The starting design was a 69-residue minibinder that lay with its second and third helices against a response regulator from Asticcacaulis sp.

Target sequence: MQSPETNKSREVTRAGTLRVLIVDDDASCANGLAEAIEEAGAATKVCLHAAGALTAMRVFRPDLILLDLEMPDLSGFDIASTIRTMMWMNSTKLIAISGHNDEAARRSSAKAGFDLHLSKPIKLSLLEDILDLSRAMTNGTRPVVA

Starting binder: MLSEKEMIEKLEELAKEFDKVDKKSEEAKELFVEAFDLFLKHTKDHGLSEENQEKGIKILADMLKKSKN

A model of the two together, with the target as the first chain:
Amino acid sequence: MQSPETNKSREVTRAGTLRVLIVDDDASCANGLAEAIEEAGAATKVCLHAAGALTAMRVFRPDLILLDLEMPDLSGFDIASTIRTMMWMNSTKLIAISGHNDEAARRSSAKAGFDLHLSKPIKLSLLEDILDLSRAMTNGTRPVVA
Amino acid sequence: MLSEKEMIEKLEELAKEFDKVDKKSEEAKELFVEAFDLFLKHTKDHGLSEENQEKGIKILADMLKKSKN
Repeated sequence: MQSPETNKSREVTRAGTLRVLIVDDDASCANGLAEAIEEAGAATKVCLHAAGALTAMRVFRPDLILLDLEMPDLSGFDIASTIRTMMWMNSTKLIAISGHNDEAARRSSAKAGFDLHLSKPIKLSLLEDILDLSRAMTNGTRPVVA
Repeated sequence: MLSEKEMIEKLEELAKEFDKVDKKSEEAKELFVEAFDLFLKHTKDHGLSEENQEKGIKILADMLKKSKN
């Protein structure tokens, strides 16, 4: 007995695989990150333009988003603001990535609702640690606060 | 309000306490959750320097790895 919805659902639910959306207009950087994340056992989707990112969020339903702050057509801050108005995404972790790492940039990303701000290039060991922590949160390691 | 340095020092204290308890105990779970919530709350309230973000993430990840063994 087969159901059309079962085919899609089973791929999404395989073994608690972490889903990571990467939004970065630099294809080389975005694909490099995706490769590293997939080697660490997570599923990825890449968006090279801000315009498609919201649709990808609805379809892919990421647990974690790595979002470039410096894109030509729409800033990462505007995208983050929009995400945070979506109550159904309030559990999704949002990480800013940027070539700039001064205190003003970090303060701005915190105000926009980013959970972390990382500079490029992202260290592999740091990325692996972030993925491990994100999996623990997805598997219910974090307590439910009343 | 804790400074970035004070927050890191508190995480280190929680990790030391975590090392002393059975990793499958409720006490270990409570210590990990306390450390995790402290880090995330501080990051959202203040925005951490890159160095202190890396330190905090490493402390938490090391605690998690120890609980898997």

All structures here were computed, and every outcome is a prediction drawn from the modelled interface rather than a measurement.

From the binder's second helix, Phe32, Phe36 and Phe39 rested against target Leu133, Met137 and Leu116, respectively. From the third, Ile57, Leu60 and Leu64 covered a largely hydrophobic stretch running from target Leu126 to Ala136. Binder Lys44, Glu54 and Lys65 formed salt bridges with target Asp115, Lys123 and Asp129, and the backbone of binder Leu48 hydrogen-bonded to target Arg106.

Per the model, D37L with T43I probably lowered affinity sharply. In the second helix, Asp37 had made no lasting contact, while Thr43 had grazed target Ala110, Asp115 and Leu116. The mutant could not be placed reliably on the target, so no new contacts explained the loss, and the starting design remained the running best.

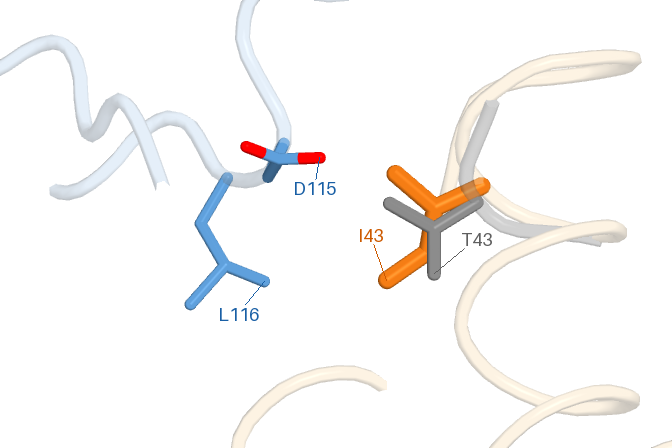
T43I near target Asp115 and Leu116, with the old side chain in gray, the new one in orange and target residues in blue. In every panel, a dashed line is a polar contact in that particular model; some don't hold up in repeat predictions, and the text doesn't count them.

In the K23Y and A61R mutant, the predicted interaction was weakened. Lys23 lay in a loop without lasting target contact, and Ala61, in the third helix, sat against target Asp129. Arginine could in principle pair with that aspartate, but it needs far more room than alanine. No dependable binding geometry emerged to show which substitution mattered.

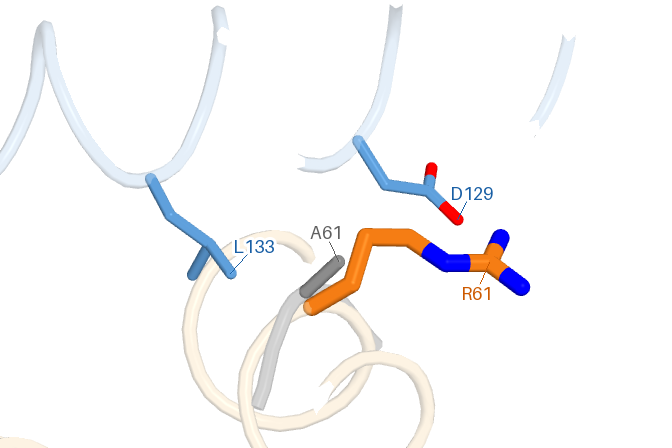
A61R beside target Asp129 and Leu133.

In a word, the prediction for F36Y with Q53I was better. Tyr36 kept the contact with target Met137. In the third helix, Gln53 had touched target Leu116 and hydrogen-bonded to the His117 backbone; Ile53 gave up that bond and lay against both Leu116 and Leu118, while binder Ile57 lost Leu116. A branched hydrocarbon plausibly suited these leucines, though the credit could not be divided. Both substitutions were carried forward.

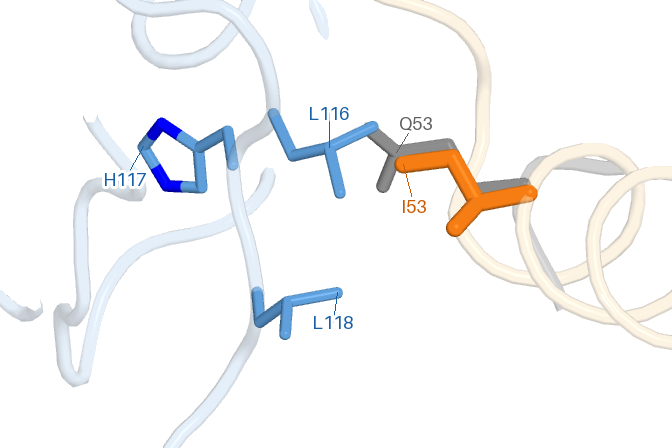
Q53I with target Leu116, His117 and Leu118.

Per the model, A61L with L64F probably lowered affinity relative to the new running best. Leu61 reached beyond target Asp129 to Asp132 and Leu133, but Phe64, a turn further along, kept only Ala136, losing Asp132 and Leu133. Binder Phe32 also lost Leu133, and Ile57 lost Leu126. The added bulk may have disturbed the seating of the helices.

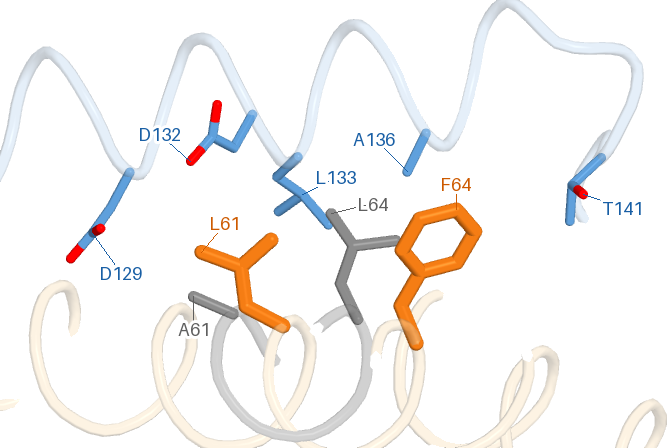
A61L and L64F facing target Asp129, Asp132, Leu133 and Ala136.

In the E50Q mutant, the modelled interaction was strengthened. Glu50, early in the third helix, had hydrogen-bonded to target Asn101 and to the side chain and backbone of Ser119. Gln50 kept these bonds and settled against Ser119. A neutral amide probably cost less to shield from water than a carboxylate. Binder Lys44 also moved off the like-charged target Arg84, although Ile53 lost Leu116. This mutant became the running best.

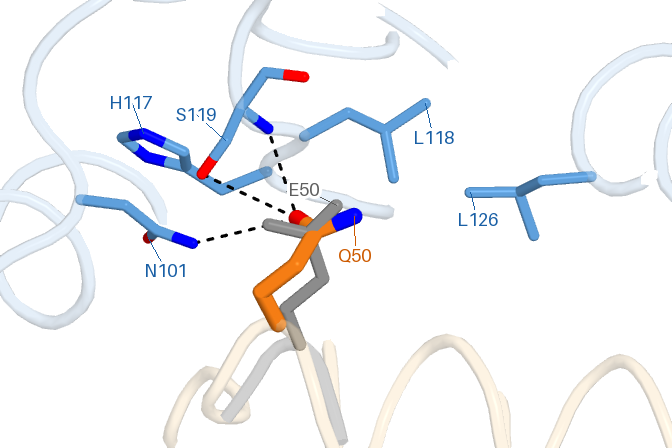
E50Q near target Asn101, Leu118 and Ser119.

Put in a word, L48F with K65R was predicted to be worse. Phe48, in the loop before the third helix, kept the backbone hydrogen bond to target Arg106, and Arg65 extended the Asp129 salt bridge to target Asp132. However, binder Thr43 lost the hydrogen bond it had been making to the target Asp115 backbone. The larger loop residue may have shifted its neighbours, but this was not tested alone.

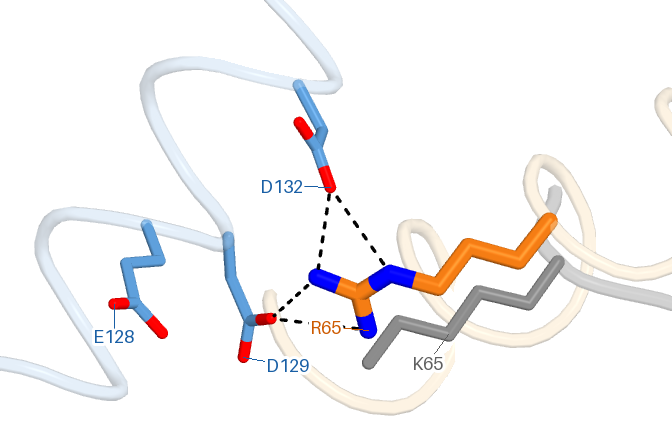
K65R beside target Glu128, Asp129 and Asp132.

According to the model, I53H probably lowered affinity a great deal. Ile53 had lain against target Leu118, whereas His53 touched Leu116 instead. Binder Thr43 lost both its Asp115 hydrogen bond and its contact with Leu116. A flat, polar ring seemed a poor match for these leucines and may have unsettled the neighbouring helix.

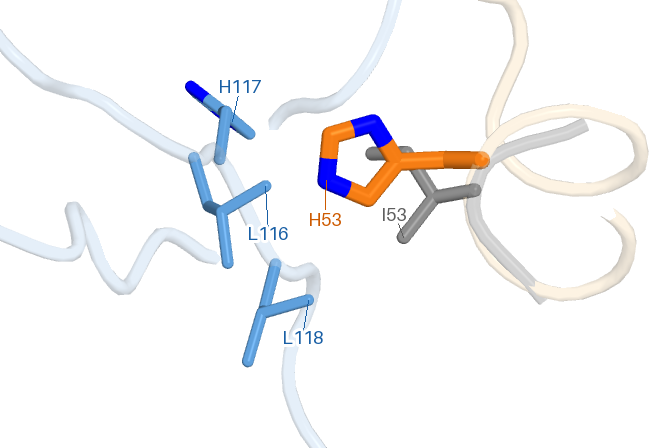
I53H with target Leu116, His117 and Leu118.

In the E54R mutant, the computed interaction was weakened. Glu54, in the third helix, had formed a salt bridge with target Lys123 and leaned against Lys123 and Leu126. Arg54 lost all this and put a positive charge near the lysine. Repulsion in place of attraction was the likely cause, and new contacts from binder Gln50 to target His117 and Leu118 did not make up for it.

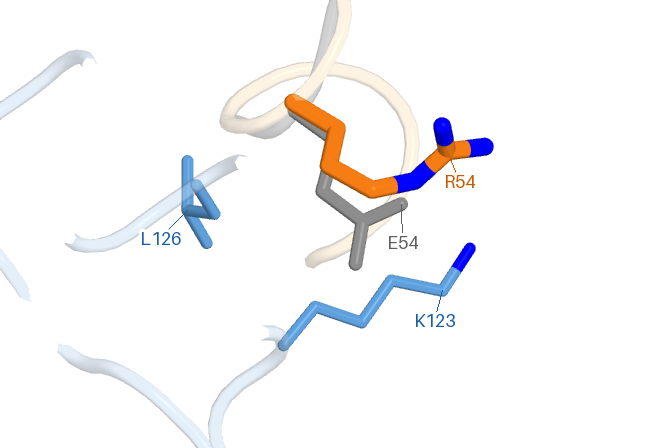
E54R near target Lys123 and Leu126.

The short verdict on A61Y with L64F was much worse, as predicted. Tyr61 lay against target Asp129 and Asp132 and hydrogen-bonded to the latter, while Phe64 kept the partners of Leu64. But binder Lys65 lost its salt bridge to Asp129, and Lys44 came near target Arg84 again. The rings may have crowded out a useful charge pair.

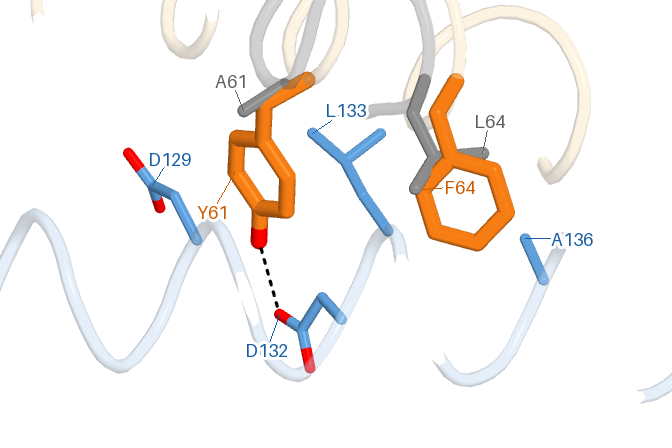
A61Y and L64F facing target Asp129, Asp132, Leu133 and Ala136.

Per the model, A61G with L64A probably lowered affinity sharply. The shortened residues only skimmed the target helix around Asp132 and Leu133. The Lys65 salt bridge and Thr43 hydrogen bond disappeared, and binder Asp62 approached the like-charged target Asp129. Removing the leucine presumably left hydrophobic surface uncovered, and glycine tends to loosen a helix. Neither enlarging nor shrinking this pair had helped.

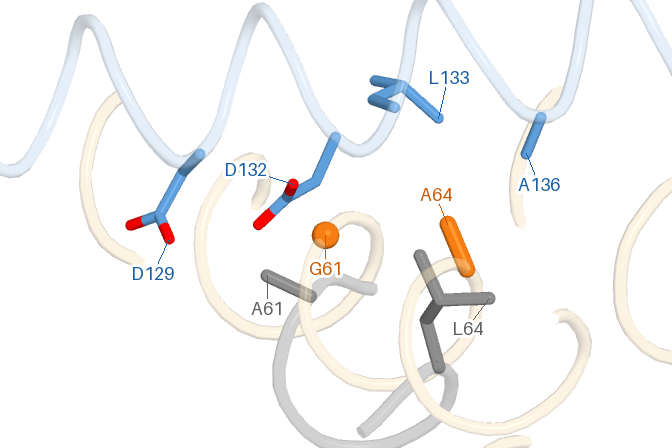
A61G and L64A facing target Asp129, Asp132, Leu133 and Ala136.

In the Y36V and A61L mutant, the predicted interaction was greatly weakened. Tyr36 had touched target Met137, and Ala61 target Asp129. Valine may have been too short to replace the ring, and leucine too large for the alanine's place, but the model found no trustworthy arrangement of the complex to support either idea.

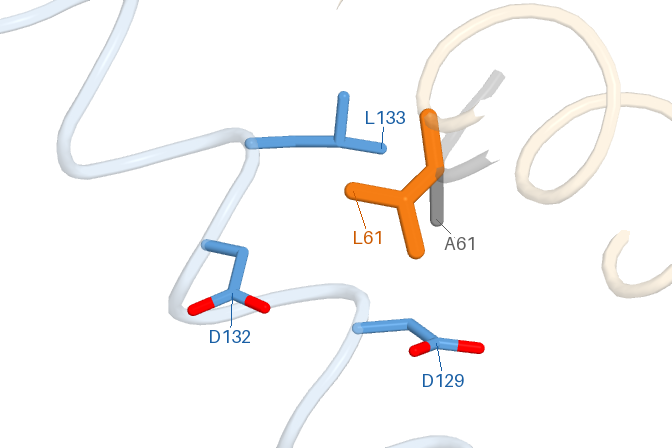
A61L beside target Asp129, Asp132 and Leu133.

If I had to sum up the prediction for T43N in a word, it would be neutral. Asn43 kept the threonine's hydrogen bond to the target Asp115 backbone but lost the contact with Leu116, while binder Gly47 gained a backbone bond to target Arg106. Either small polar side chain apparently served here. The running best kept Thr43.

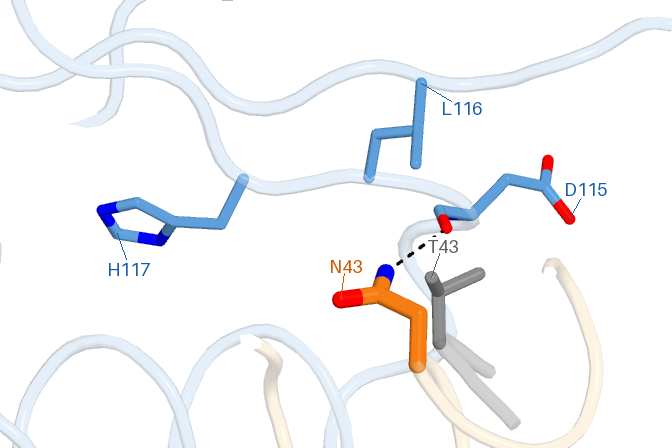
T43N with target Asp115, Leu116 and His117.

Per the model, L40F with D45E probably boosted affinity. In the second helix, Leu40 had only brushed target Lys93, whereas Phe40 lay against Lys93 and Leu116. Binder Tyr36 also gained Lys93, and Ile53 regained Leu116. Glu45, like Asp45, merely grazed target Ala110. An aromatic ring suits both a leucine and the hydrocarbon stem of a lysine, so Phe40 was the likelier contributor, though it was not isolated. Both substitutions entered the running best.

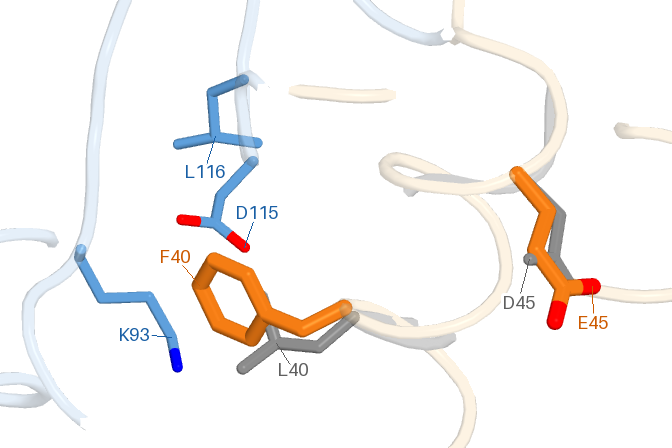
L40F and D45E, shown with target Lys93, Asp115 and Leu116.

In the Y36F mutant, the modelled interaction was weakened. This reversion removed only a hydroxyl, and Phe36 still touched target Lys93 and Met137, but binder Phe40 lost Lys93. The hydroxyl may have helped hold the lysine by the two rings, although no hydrogen bond from it was seen.

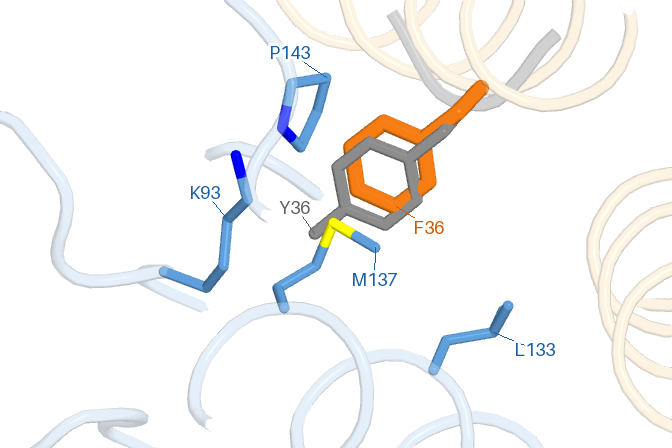
Y36F among target Lys93, Leu133, Met137 and Pro143.

In a word, V33I with K65R was predicted to be neutral. Val33, in the second helix, had made no lasting contact, and Ile33 just reached target Thr141 and Pro143. Arg65 again bridged target Asp129 and Asp132. These peripheral additions brought no clear gain and were not kept.

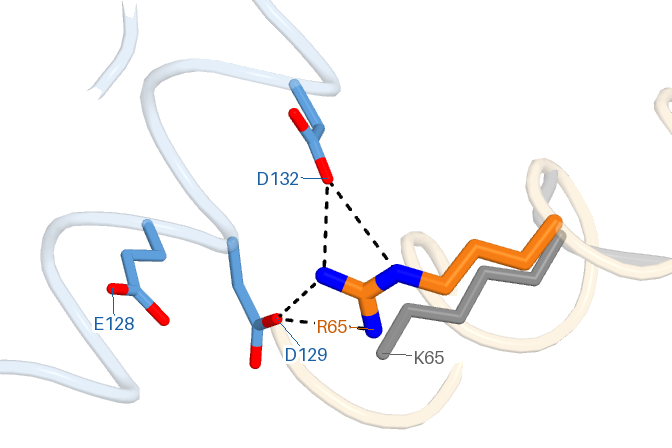
K65R beside target Glu128, Asp129 and Asp132.

By the model's estimate, Y36W with K65R probably lowered affinity. Trp36 kept target Met137 and reached Leu133 and Pro143, but left Lys93. Binder Phe40 lost Lys93 too, Phe32 lost Leu133, and the Thr43 hydrogen bond broke. Arg65 paired with the same aspartates as before, so the bulky indole, apparently displacing its neighbours, was the likelier cause.

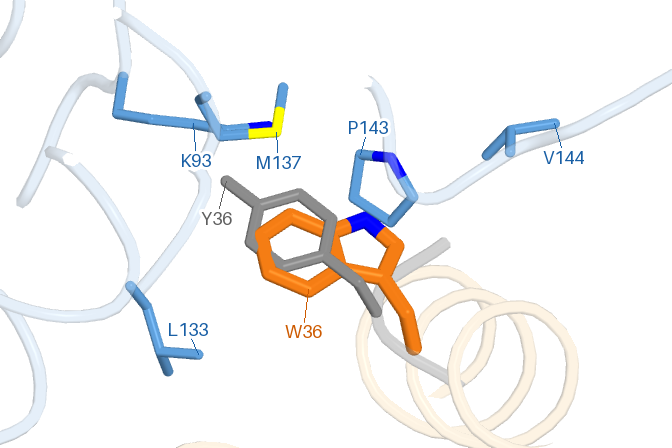
Y36W among target Lys93, Leu133, Met137 and Pro143.

In the F32P mutant, the computed interaction was weakened. Phe32 had rested against target Leu133, and Pro32 made no lasting contact. Besides removing a hydrophobic ring, proline lacks the backbone hydrogen a helix normally uses, so it may also have distorted the second helix.

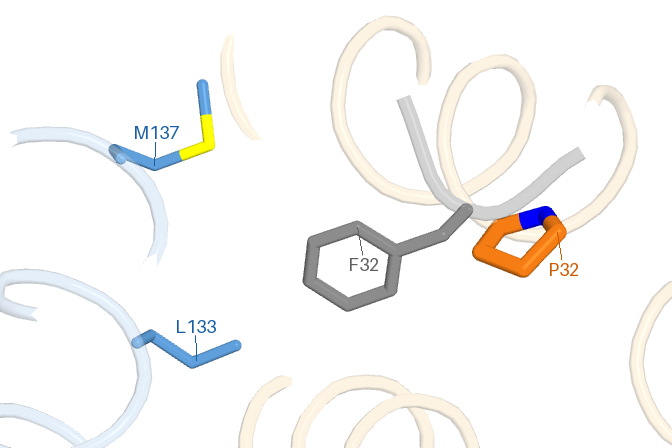
F32P near target Leu133 and Met137.

The one-word prediction for K65R alone was neutral. Arginine added target Asp132 to the lysine's salt bridge with Asp129, but an extra charge pair at a probably water-exposed edge seemed worth little. This pointed to L48F and Y36W as the sources of the earlier losses in mutants shared with K65R. Lys65 stayed.

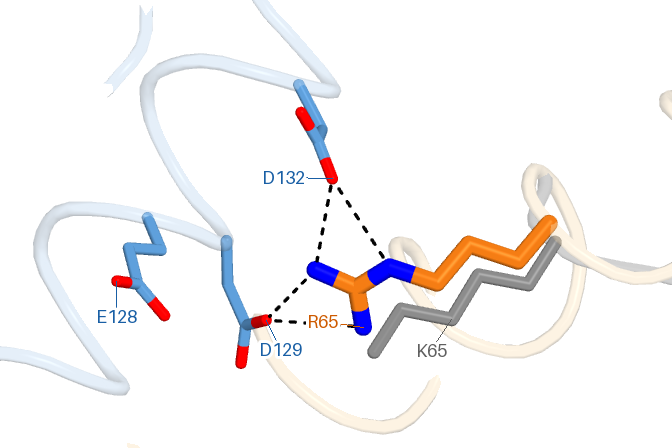
K65R beside target Glu128, Asp129 and Asp132.

Per the model, Y36W with I53Y probably lowered affinity sharply. Tyr36 had touched target Lys93 and Met137, and Ile53 target Leu116 and Leu118. The mutant had no reliable placement, so its contacts could not be read, but the loss agreed with the earlier results for tryptophan at 36 and a ring at 53.

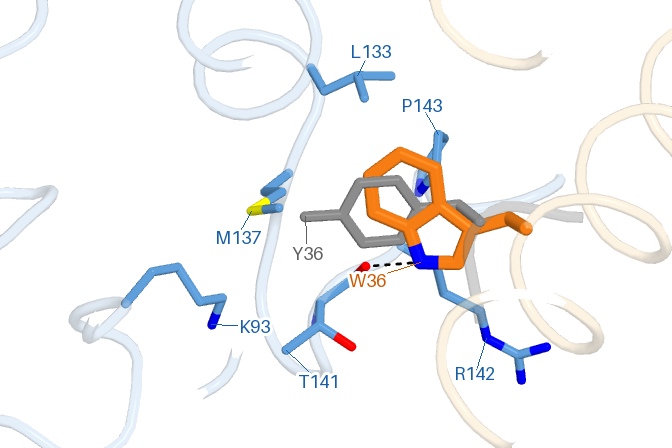
Y36W among target Lys93, Leu133, Met137 and Pro143.

The best design overall carried F36Y, L40F, D45E, E50Q and Q53I. It was predicted to bind far better than the starting design, with a confidently modelled interface.

Final binder: MLSEKEMIEKLEELAKEFDKVDKKSEEAKELFVEAYDLFFKHTKEHGLSQENIEKGIKILADMLKKSKN

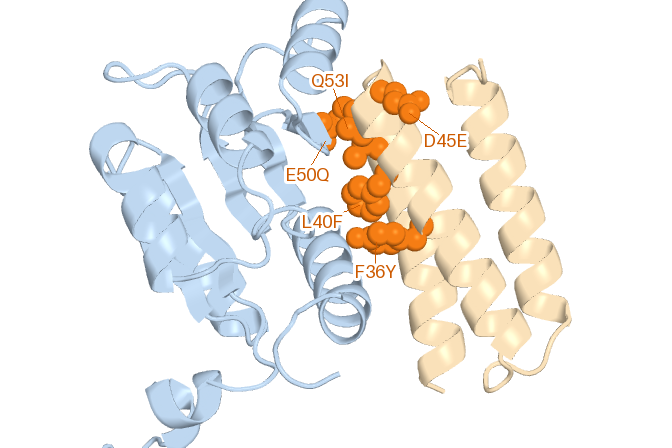
The final complex, with the target in pale blue, the binder in pale orange and side chains that differ from the start as orange spheres.

The predictions favored a closely fitted hydrophobic face. On the binder's second helix, this meant aromatic rings: Phe32 against target Leu133, Phe39 and Phe40 against Leu116, and Tyr36, preferred to phenylalanine or tryptophan, against Lys93 and Met137. On the third, it meant aliphatic side chains: Ile53 against target Leu116 and Leu118, and Ile57, Leu60, Ala61 and Leu64 along the helix bearing Leu133. Binder positions 39, 57 and 60 were never varied, and 61 and 64 were changed only in double mutants.

Around that face, the predictions favored a small hydrogen-bond donor at binder position 43 for the target Asp115 backbone, neutral glutamine at 50 for Asn101 and Ser119, an acid at 54 for Lys123, and either lysine or arginine at 65 for Asp129. They disfavored rings at 53, a positive charge at 54, proline at 32, probably phenylalanine at 48, and enlarging or shrinking 61 and 64 together. New contacts were seldom predicted to help when they came at the cost of a neighbour's.